A tyrosine on a helix of NusB, a transcription antitermination protein from Piscirickettsiaceae, lay between two loops of a designed nanobody, with hydrophobic side chains, an aspartate and exposed backbone making up much of the surrounding site. All structures and outcomes described here were computed: each verdict came from a structure prediction model's score for the interface, with no assay behind it.

The target sequence: MKVNPNLSHRTLARQLAIQSLYQHEIAGTPWIELERQAMERPEFDKIDQNLYRNAVRYITAHRDELDAFYKPYLDRAFSLIDPIERSILRLGTWELTQTPEVPYRTVIDEAVELAKDFGAEESYKYINAVLDKVAEQVRQAEKAASNH

The starting nanobody: QVQLQESGGGLVQAGGSLRLSCAASGRTFSIIAYGWFRQAPGKEREFVATIFWKSGFTYYTDSVKGRFTISRDNAKNTVYLQMNSLKPDDTAVYYCAARVSSRGGDSEEELMDYWGQGTQVTVSS

Structure prediction before any mutation:
């Protein structure tokens, strides 16, 4: 049994972001309504609100562009990837491409934890492998330096 | 490989409450999410609510938000839909559904792999 009593404000923001992104894809809810609904949640005061807002606003506006980064590394057709897994991949890809101040390993580790909480038993391995390939493309200098 | 059995439907007056149950059996370990759907006479089946089994993440269609609550009981392998402040427009056959990951789709209905037989809810004015 896993206990997460003291999740960081940033981790909580990522959790809420993938829930909103899932709703966006499945129900077509626009970003402004996603944000309004999120602000009504009692835990909203405990999250990194800037991370949440920046992620949801960017990802809903640039979904196809973000998908192009990770699609080449999928092991199956994009249409067969579960929407919750797509949401995790999009958030991870957004962080890798748009928030260079966050270490790529942190981005991938957080995405793996999301996959453990929301996805199927083995999906975290898949998420890790795909995002590692994205990091090889968009974080080359950082990955080269970390090998030292 | 998964069987779903709904119960708890019936006749209720507007403003009243009902709790629907969905007992899951079979190979439930692979299920990542359960959902409730409804179909009114002459209309297409529509999404009502979903719950992700491990995380407890829930979301609802707009027309039921604040009135309906989806929940789970891990020990009984059972999903519930608590329906409060019922309106005549809530009259429908309610279906429980479940899904595994790796199945694609563009809607909650398309994602679902297993369906119950449905339970009738009738809300009188």
């Amino acid at each position: 049994m896993k206990v997460n009593p003291n999740l960081s404000h940033r981790t909580l923001a990522r959790q809420l972001a993938i829930q909103s992104l899932y709703q966006h894809e499945i129900a077509g809810t626009p970003w402004i309504e996603l944000e309004r609904q999120a602000m009504e949640r009692p835990e909203f005061d405990k999250i990194d609100q800037n991370l949440y807002r920046n992620a949801v606003r960017y990802i809903t506006a640039h979904r196809d562009e973000l998908d192009a980064f990770y699609k080449p590394y999928l092991d199956r057709a994009f249409s067969l990837i579960d929407p919750i897994e797509r949401s995790i991949l999009r958030l991870g890809t957004w962080e890798l491409t748009q928030t260079p101040e966050v270490p790529y390993r942190t981005v991938i580790d957080e995405a793996v934890e999301l996959a453990k909480d929301f996805g199927a038993e083995e999906s975290y391995k898949y998420i890790n492998a795909v995002l590692d390939k994205v990091a090889e493309q968009v974080r080359q200098a950082e990955k080269a330096a970390s090998n030292h | 490989q998964v069987q779903l059995q709904e119960s708890g439907g019936g006749l209720v007056q507007a403003g009243g409450s009902l709790r629907l149950s969905c007992a899951a059996s079979g190979r439930t370990f692979s299920i990542i999410a359960y959902g409730w759907f409804r179909q009114a006479p002459g209309k297409e089946r529509e999404f009502v609510a979903t719950i992700f089994w491990k995380s407890g993440f829930t979301y609802y269609t707009d027309s039921v938000k604040g009135r309906f609550t989806i929940s789970r009981d891990n020990a009984k392998n059972t999903v519930y839909l608590q329906m409060n402040s019922l309106k005549p427009d809530d009259t429908a056959v309610y279906y429980c559904a479940a899904r595994v990951s790796s199945r694609g789709g563009d809607s909650e209905e398309e994602l679902m792999d297993y369906w119950g037989q449905g339970t009738q809810v009738t809300v009188s004015s």

Residues are numbered sequentially along each chain, without an antibody scheme. Every substitution was in the binder, and the residues it is said to contact are the target's. Each mutant was made from, and compared with, the incumbent, the best design up to that point.

The first mutant combined F52→L in CDR2 with R99→Y and S102→R in CDR3. F52 had rested against the target's tyrosine, Y22, and I84; R99 had hydrogen-bonded to Y22 and formed a salt bridge with D82; S102 had grazed R76, L80 and D82. It was a far poorer predicted binder, with no reliable pose. Losing the ring or the charge pair could account for this.

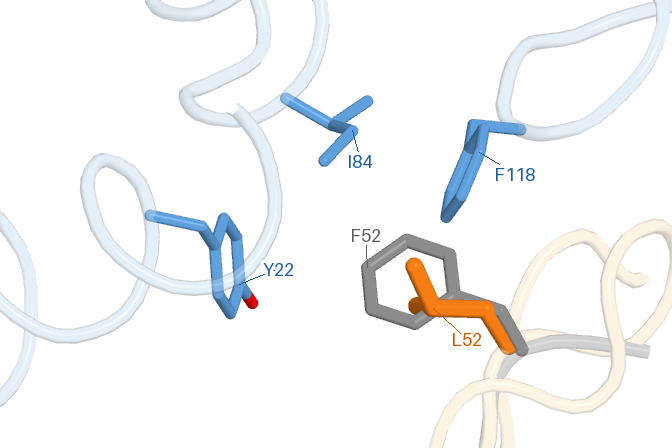
F52→L overlaid on the earlier pose near Y22, I84 and F118, with the old side chain gray, the new one orange and target residues blue. Dashes in these pictures mark polar contacts in a single prediction; the text goes by what most predictions agree on, which may be fewer bonds.

K54→V replaced a CDR2 lysine that had hydrogen-bonded to the backbone of K116. It was predicted to impair binding severely, and the nanobody could not be placed with confidence. Valine's short side chain has no donor, so the missing bond was a likely cause.

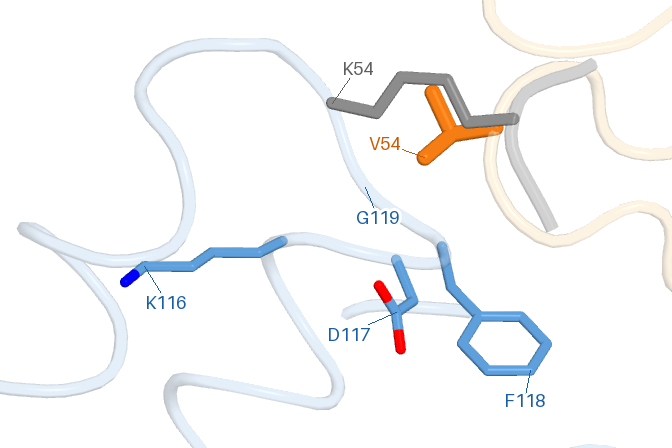
K54→V overlaid on the earlier pose, beside target residues K116 to G119.

I32→H in CDR1 came with S101→N and D106→L in CDR3. I32 had covered G119 and A120, while S101 had brushed D82, E85 and A120, and D106 had brushed I26. This mutant was far inferior by the score. No dependable pose emerged; perhaps a polar ring fitted badly against the small loop residues.

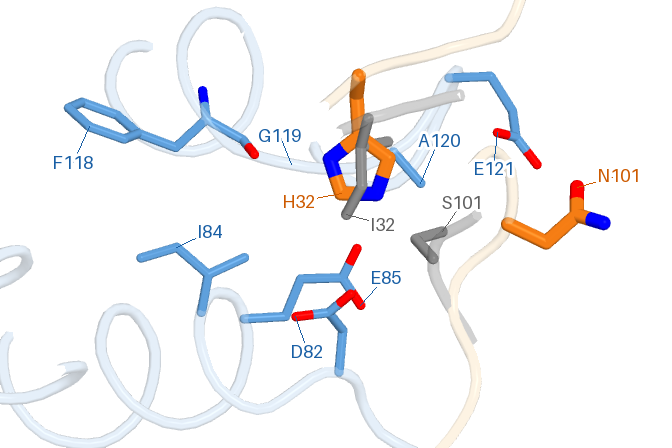
I32→H and S101→N near target residues D82, E85, G119 and A120.

Next came I32→Q, again opposite G119 and A120, with G104→D and L111→V in CDR3. G104 had skimmed S79 through I81, and L111 had leaned on P83. The set was expected to reduce affinity sharply and left the pose uncertain. Two hydrophobic contacts had been altered at once, and either might have mattered.

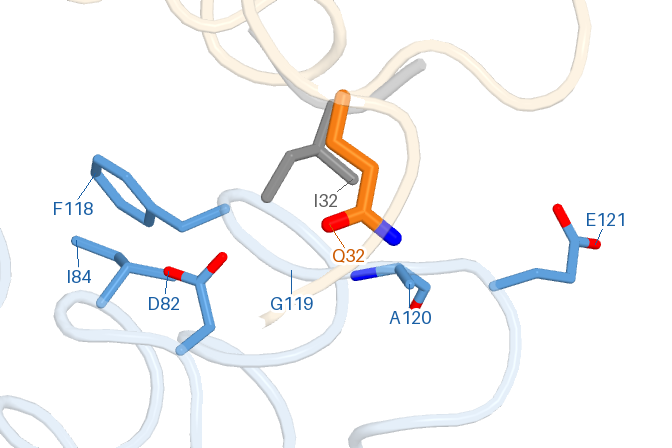
I32→Q overlaid on the earlier pose, by target residues G119 and A120.

R103→P, G104→D and L111→K all fell in CDR3, where R103 had lightly touched L80, G104 had lain near S79 through I81, and L111 had met P83. They were predicted to destabilize the complex greatly. With no trustworthy structure, one could only suspect that proline and the loss of glycine constrained the loop, or that lysine suited P83 poorly.

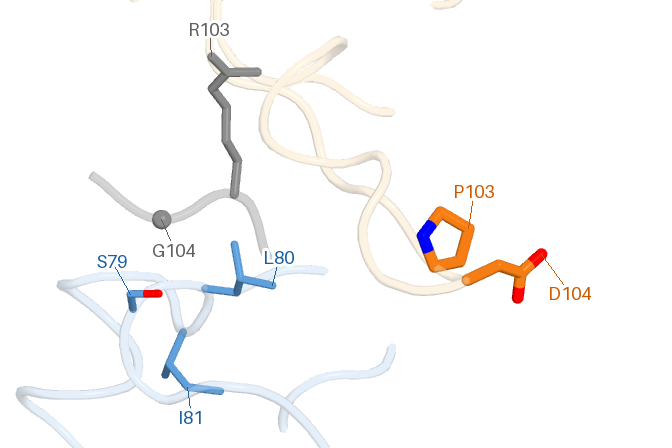
G104→D and R103→P overlaid on the earlier pose, near target residues S79 to I81.

D106→S changed an aspartate at the edge of the interface, just within reach of I26. The mutant was a better predicted binder and became the incumbent. Serine touched I26 just as lightly, so contacts did not explain the gain, though removing a charge near a hydrophobic residue may have helped.

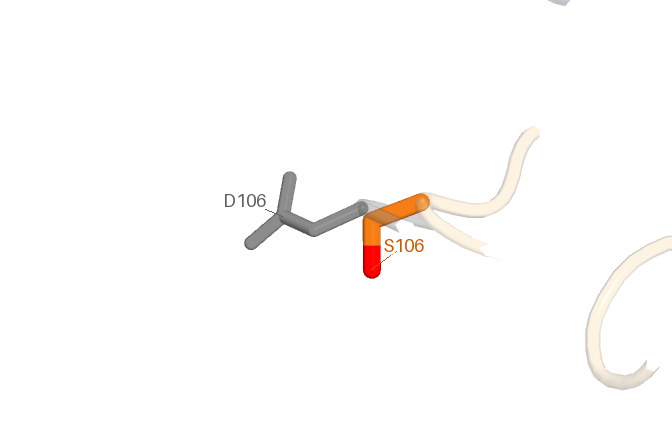
D106→S, with no target residue close enough to draw.

F57→I replaced a CDR2 ring that had nestled against Q19, Y22 and F118. By the score it was far inferior, and no convincing pose remained. Hydrophobicity alone seemed insufficient, as a branched side chain cannot offer aromatic neighbours a broad, flat face.

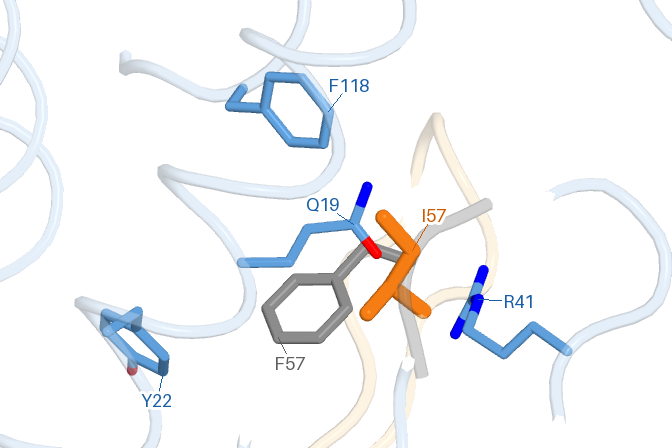
F57→I among target residues Q19, Y22 and F118.

V100→F enlarged a CDR3 residue in marginal contact with A120. Predicted binding was essentially unchanged, and the substitution was not kept. The ring only grazed D82, although binder S55 gained a main-chain hydrogen bond with D117. Position 100 apparently contributed little with either side chain.

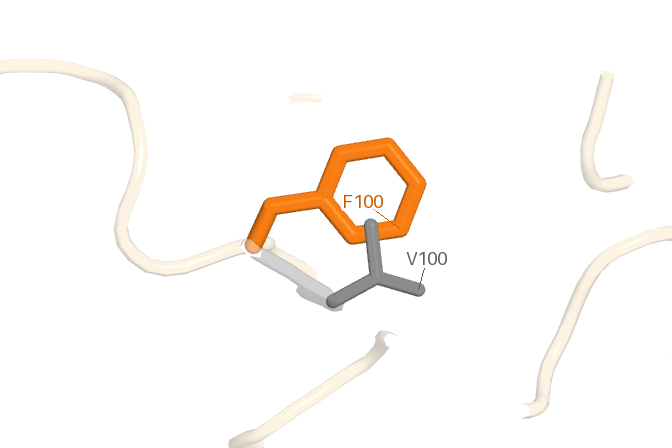
V100→F, with no target residue within drawing range.

I32→V, S55→D and R99→W spanned all three CDRs, whose old residues had contacted G119 and A120, F118, and D82, respectively. A large loss of affinity was predicted, with no settled pose. Tryptophan could not preserve the salt bridge, and aspartate put a charge beside F118; both were plausible causes.

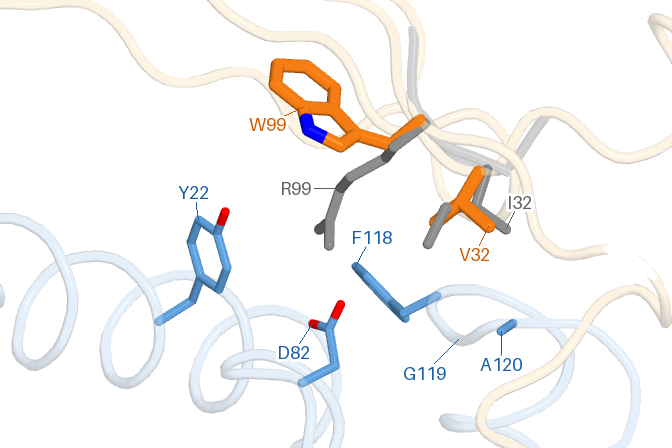
R99→W and I32→V overlaid on the earlier pose, near target residues Y22, D82 and A120.

F57→L tested leucine in place of the ring lying against Q19, Y22 and F118. It was predicted to impair binding heavily, and its placement was unreliable. Since differently branched aliphatic residues had fared alike, the ring's size or aromatic character was probably what counted.

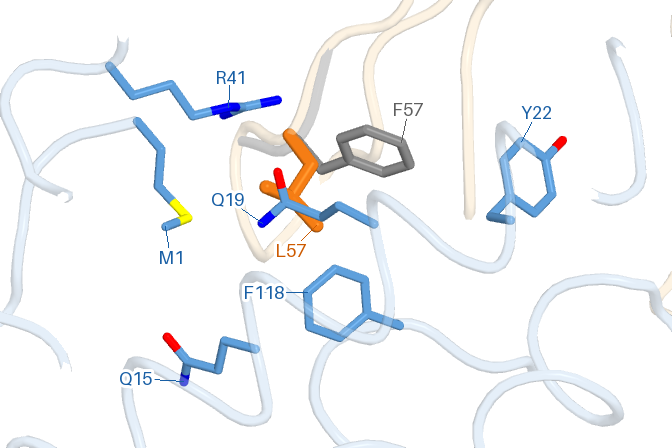
F57→L overlaid on the earlier pose, among target residues Q19, Y22 and F118.

Another mutant carried S55→N, R99→F and S106→M. S55 had rested on F118, R99 had paired with D82, and S106 had skimmed I26. It was a much poorer predicted binder, without a credible pose. The lost salt bridge was again a suspect, though asparagine might also have crowded F118.

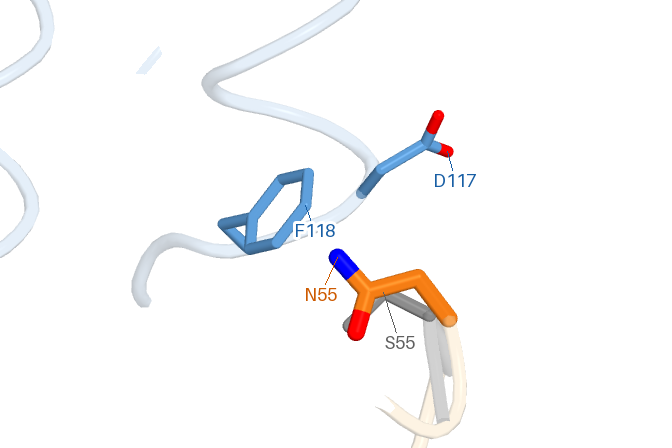
S55→N overlaid on the earlier pose, beside target residues D117 and F118.

S55→A and T58→S in CDR2 were joined by R103→K. S55 had lain against F118, whereas T58 and R103 had only brushed R41 and L80, respectively. The mutant was far superior by the score, and all three substitutions passed into the incumbent. A55 still rested on F118, S58 made no persistent contact, and the backbone of K103 hydrogen-bonded to D82. Elsewhere, binder Y59 gained packing against Y22, and binder S102 lost its packing against D82. Alanine may have suited the ring better, or the loops may have settled differently; no single substitution could be credited.

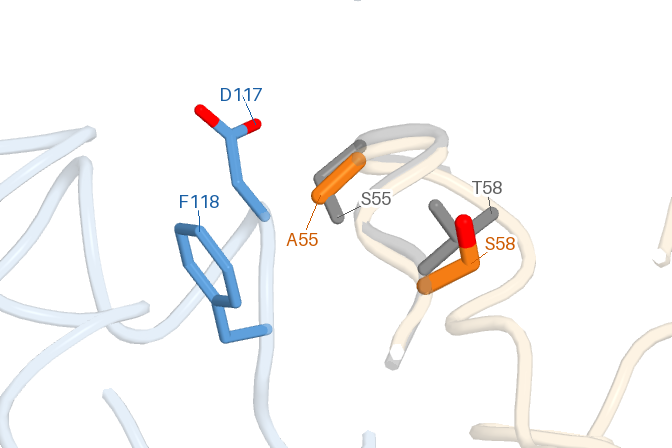
S55→A and T58→S, with target residues D117 and F118.

L111→N exchanged the leucine on P83 for a polar residue of similar size. This was predicted to destabilize the complex strongly, leaving no well-defined pose. The nonpolar ring of proline probably needed a hydrophobic partner.

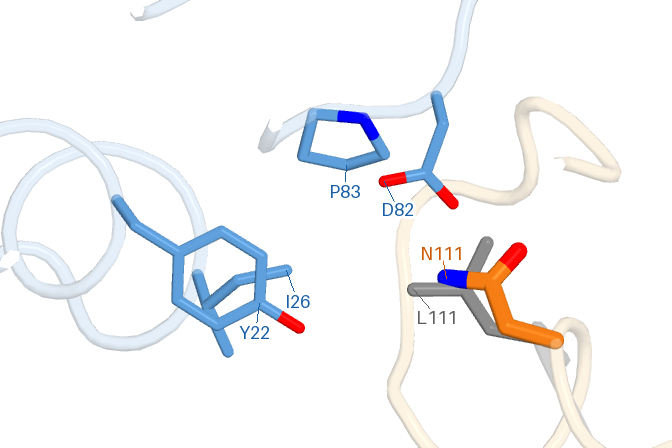
L111→N near target residues Y22, I26 and P83.

F52→H, F57→N and S106→G were then tried together. F52 had by now contacted Y22, I84 and F118, F57 had met Q19, Y22 and F118, and S106 had grazed I26. Affinity was expected to fall steeply, and the binding mode was unresolved. Making both phenylalanine positions polar presumably disrupted the aromatic cluster.

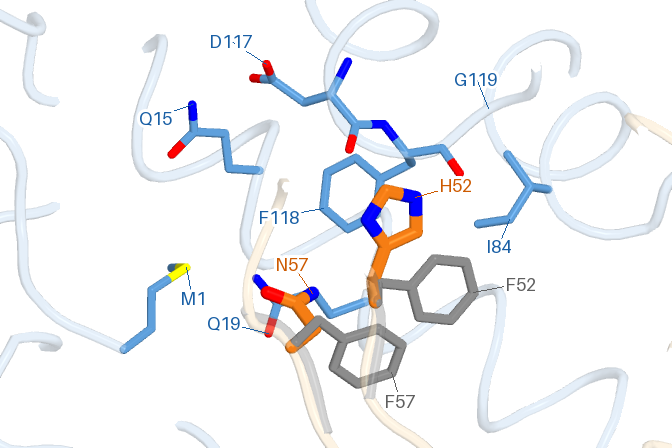
F57→N and F52→H overlaid on the earlier pose, near target residues Q19, I84 and F118.

F52→V, R99→D and S101→R altered the ring on Y22, I84 and F118, the partner of D82, and a serine bordering D82 and A120. The result was far inferior by the score and could not be positioned reliably. Valine may have left a gap, and aspartate may have repelled D82; a new arginine nearby did not rescue the design.

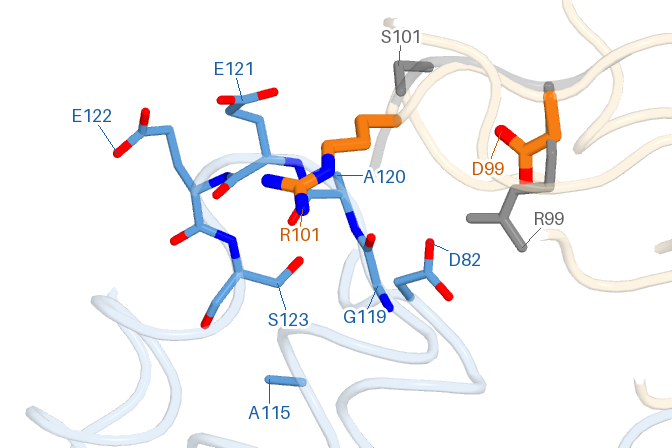
S101→R and R99→D overlaid on the earlier pose, near target residues D82, A120 and E121.

In CDR3, K103→Y and S106→V accompanied E108→Q. K103 had bonded to D82 through its backbone, S106 had brushed I26, and E108 had hydrogen-bonded to Y22 while lying against it and I26. The trio was predicted to impair binding greatly and gave no secure pose. Glutamine might have accepted the tyrosine's hydrogen bond less well, but it was never tested alone.

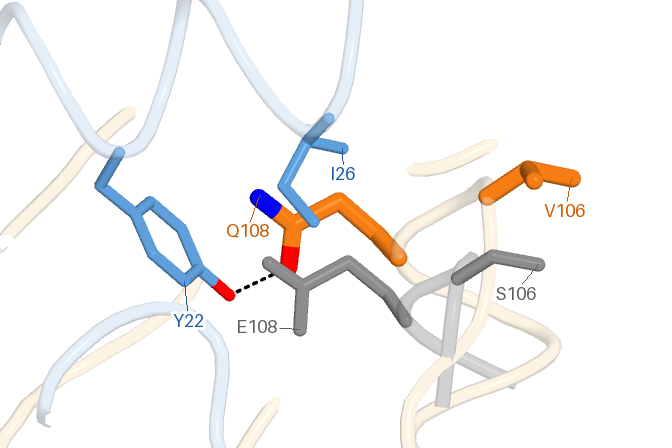
E108→Q and S106→V beside target residues Y22 and I26.

F29→V and A33→S, at CDR1 positions without lasting target contacts, came with K54→R. K54 had bonded to the K116 backbone and rested against D117. The combination was expected to enhance affinity and became the incumbent. V29 and S33 made no lasting contacts either, while R54 kept both of lysine's and added a hydrogen bond to the G119 backbone. Arginine's forked set of donors offered a likely reason, although indirect effects from CDR1 could not be excluded.

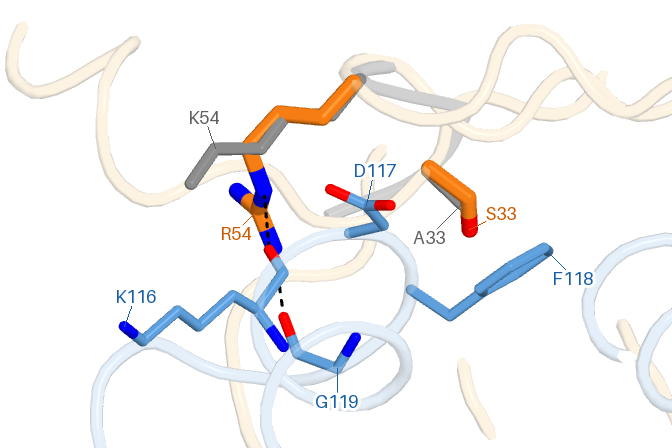
K54→R and A33→S, with target residues K116 to G119.

That mutant was the best overall, a far better predicted binder than the starting design, with a confidently modelled interface. It carried F29→V, A33→S, K54→R, S55→A, T58→S, R103→K and D106→S.

Its sequence: QVQLQESGGGLVQAGGSLRLSCAASGRTVSIISYGWFRQAPGKEREFVATIFWRAGFSYYTDSVKGRFTISRDNAKNTVYLQMNSLKPDDTAVYYCAARVSSKGGSSEEELMDYWGQGTQVTVSS

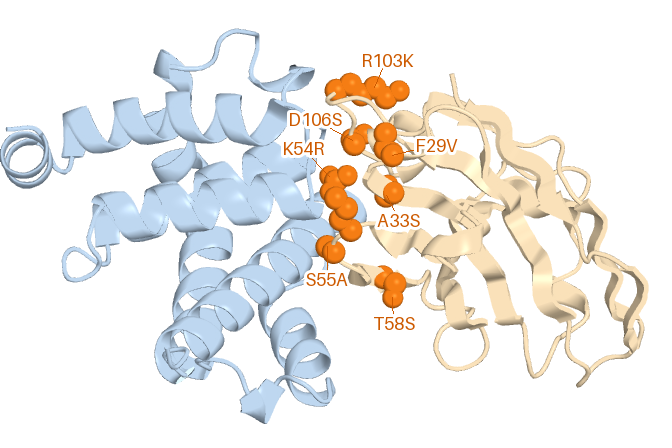
The whole final complex, with the target pale blue, the binder pale orange and side chains differing from the start as orange spheres.

The predictions favored an aromatic CDR2 surface around target Y22 and F118, built from binder F52, F57 and Y59, with a small residue at 55. Single substitutions gave the clearest evidence for a ring at 57, a long hydrogen-bond donor at 54 reaching the target backbone, and a hydrophobic residue at 111 against P83. They also favored serine over aspartate at 106.

The best design also kept binder I32 over G119 and A120, R99 paired with D82, and E108 bonded to Y22, though these, like F52, were only changed in combination. Around them, binder R27 formed a salt bridge with E121, S102 hydrogen-bonded to R76 and E85, and the backbones of K103 and G104 bonded to D82 and L80, respectively. The predictions argued against aliphatic replacements at 57, valine at 54, a polar residue at 111 and, less certainly, giving up the positive charge at 99. They favored modest substitutions around an intact hydrophobic centre.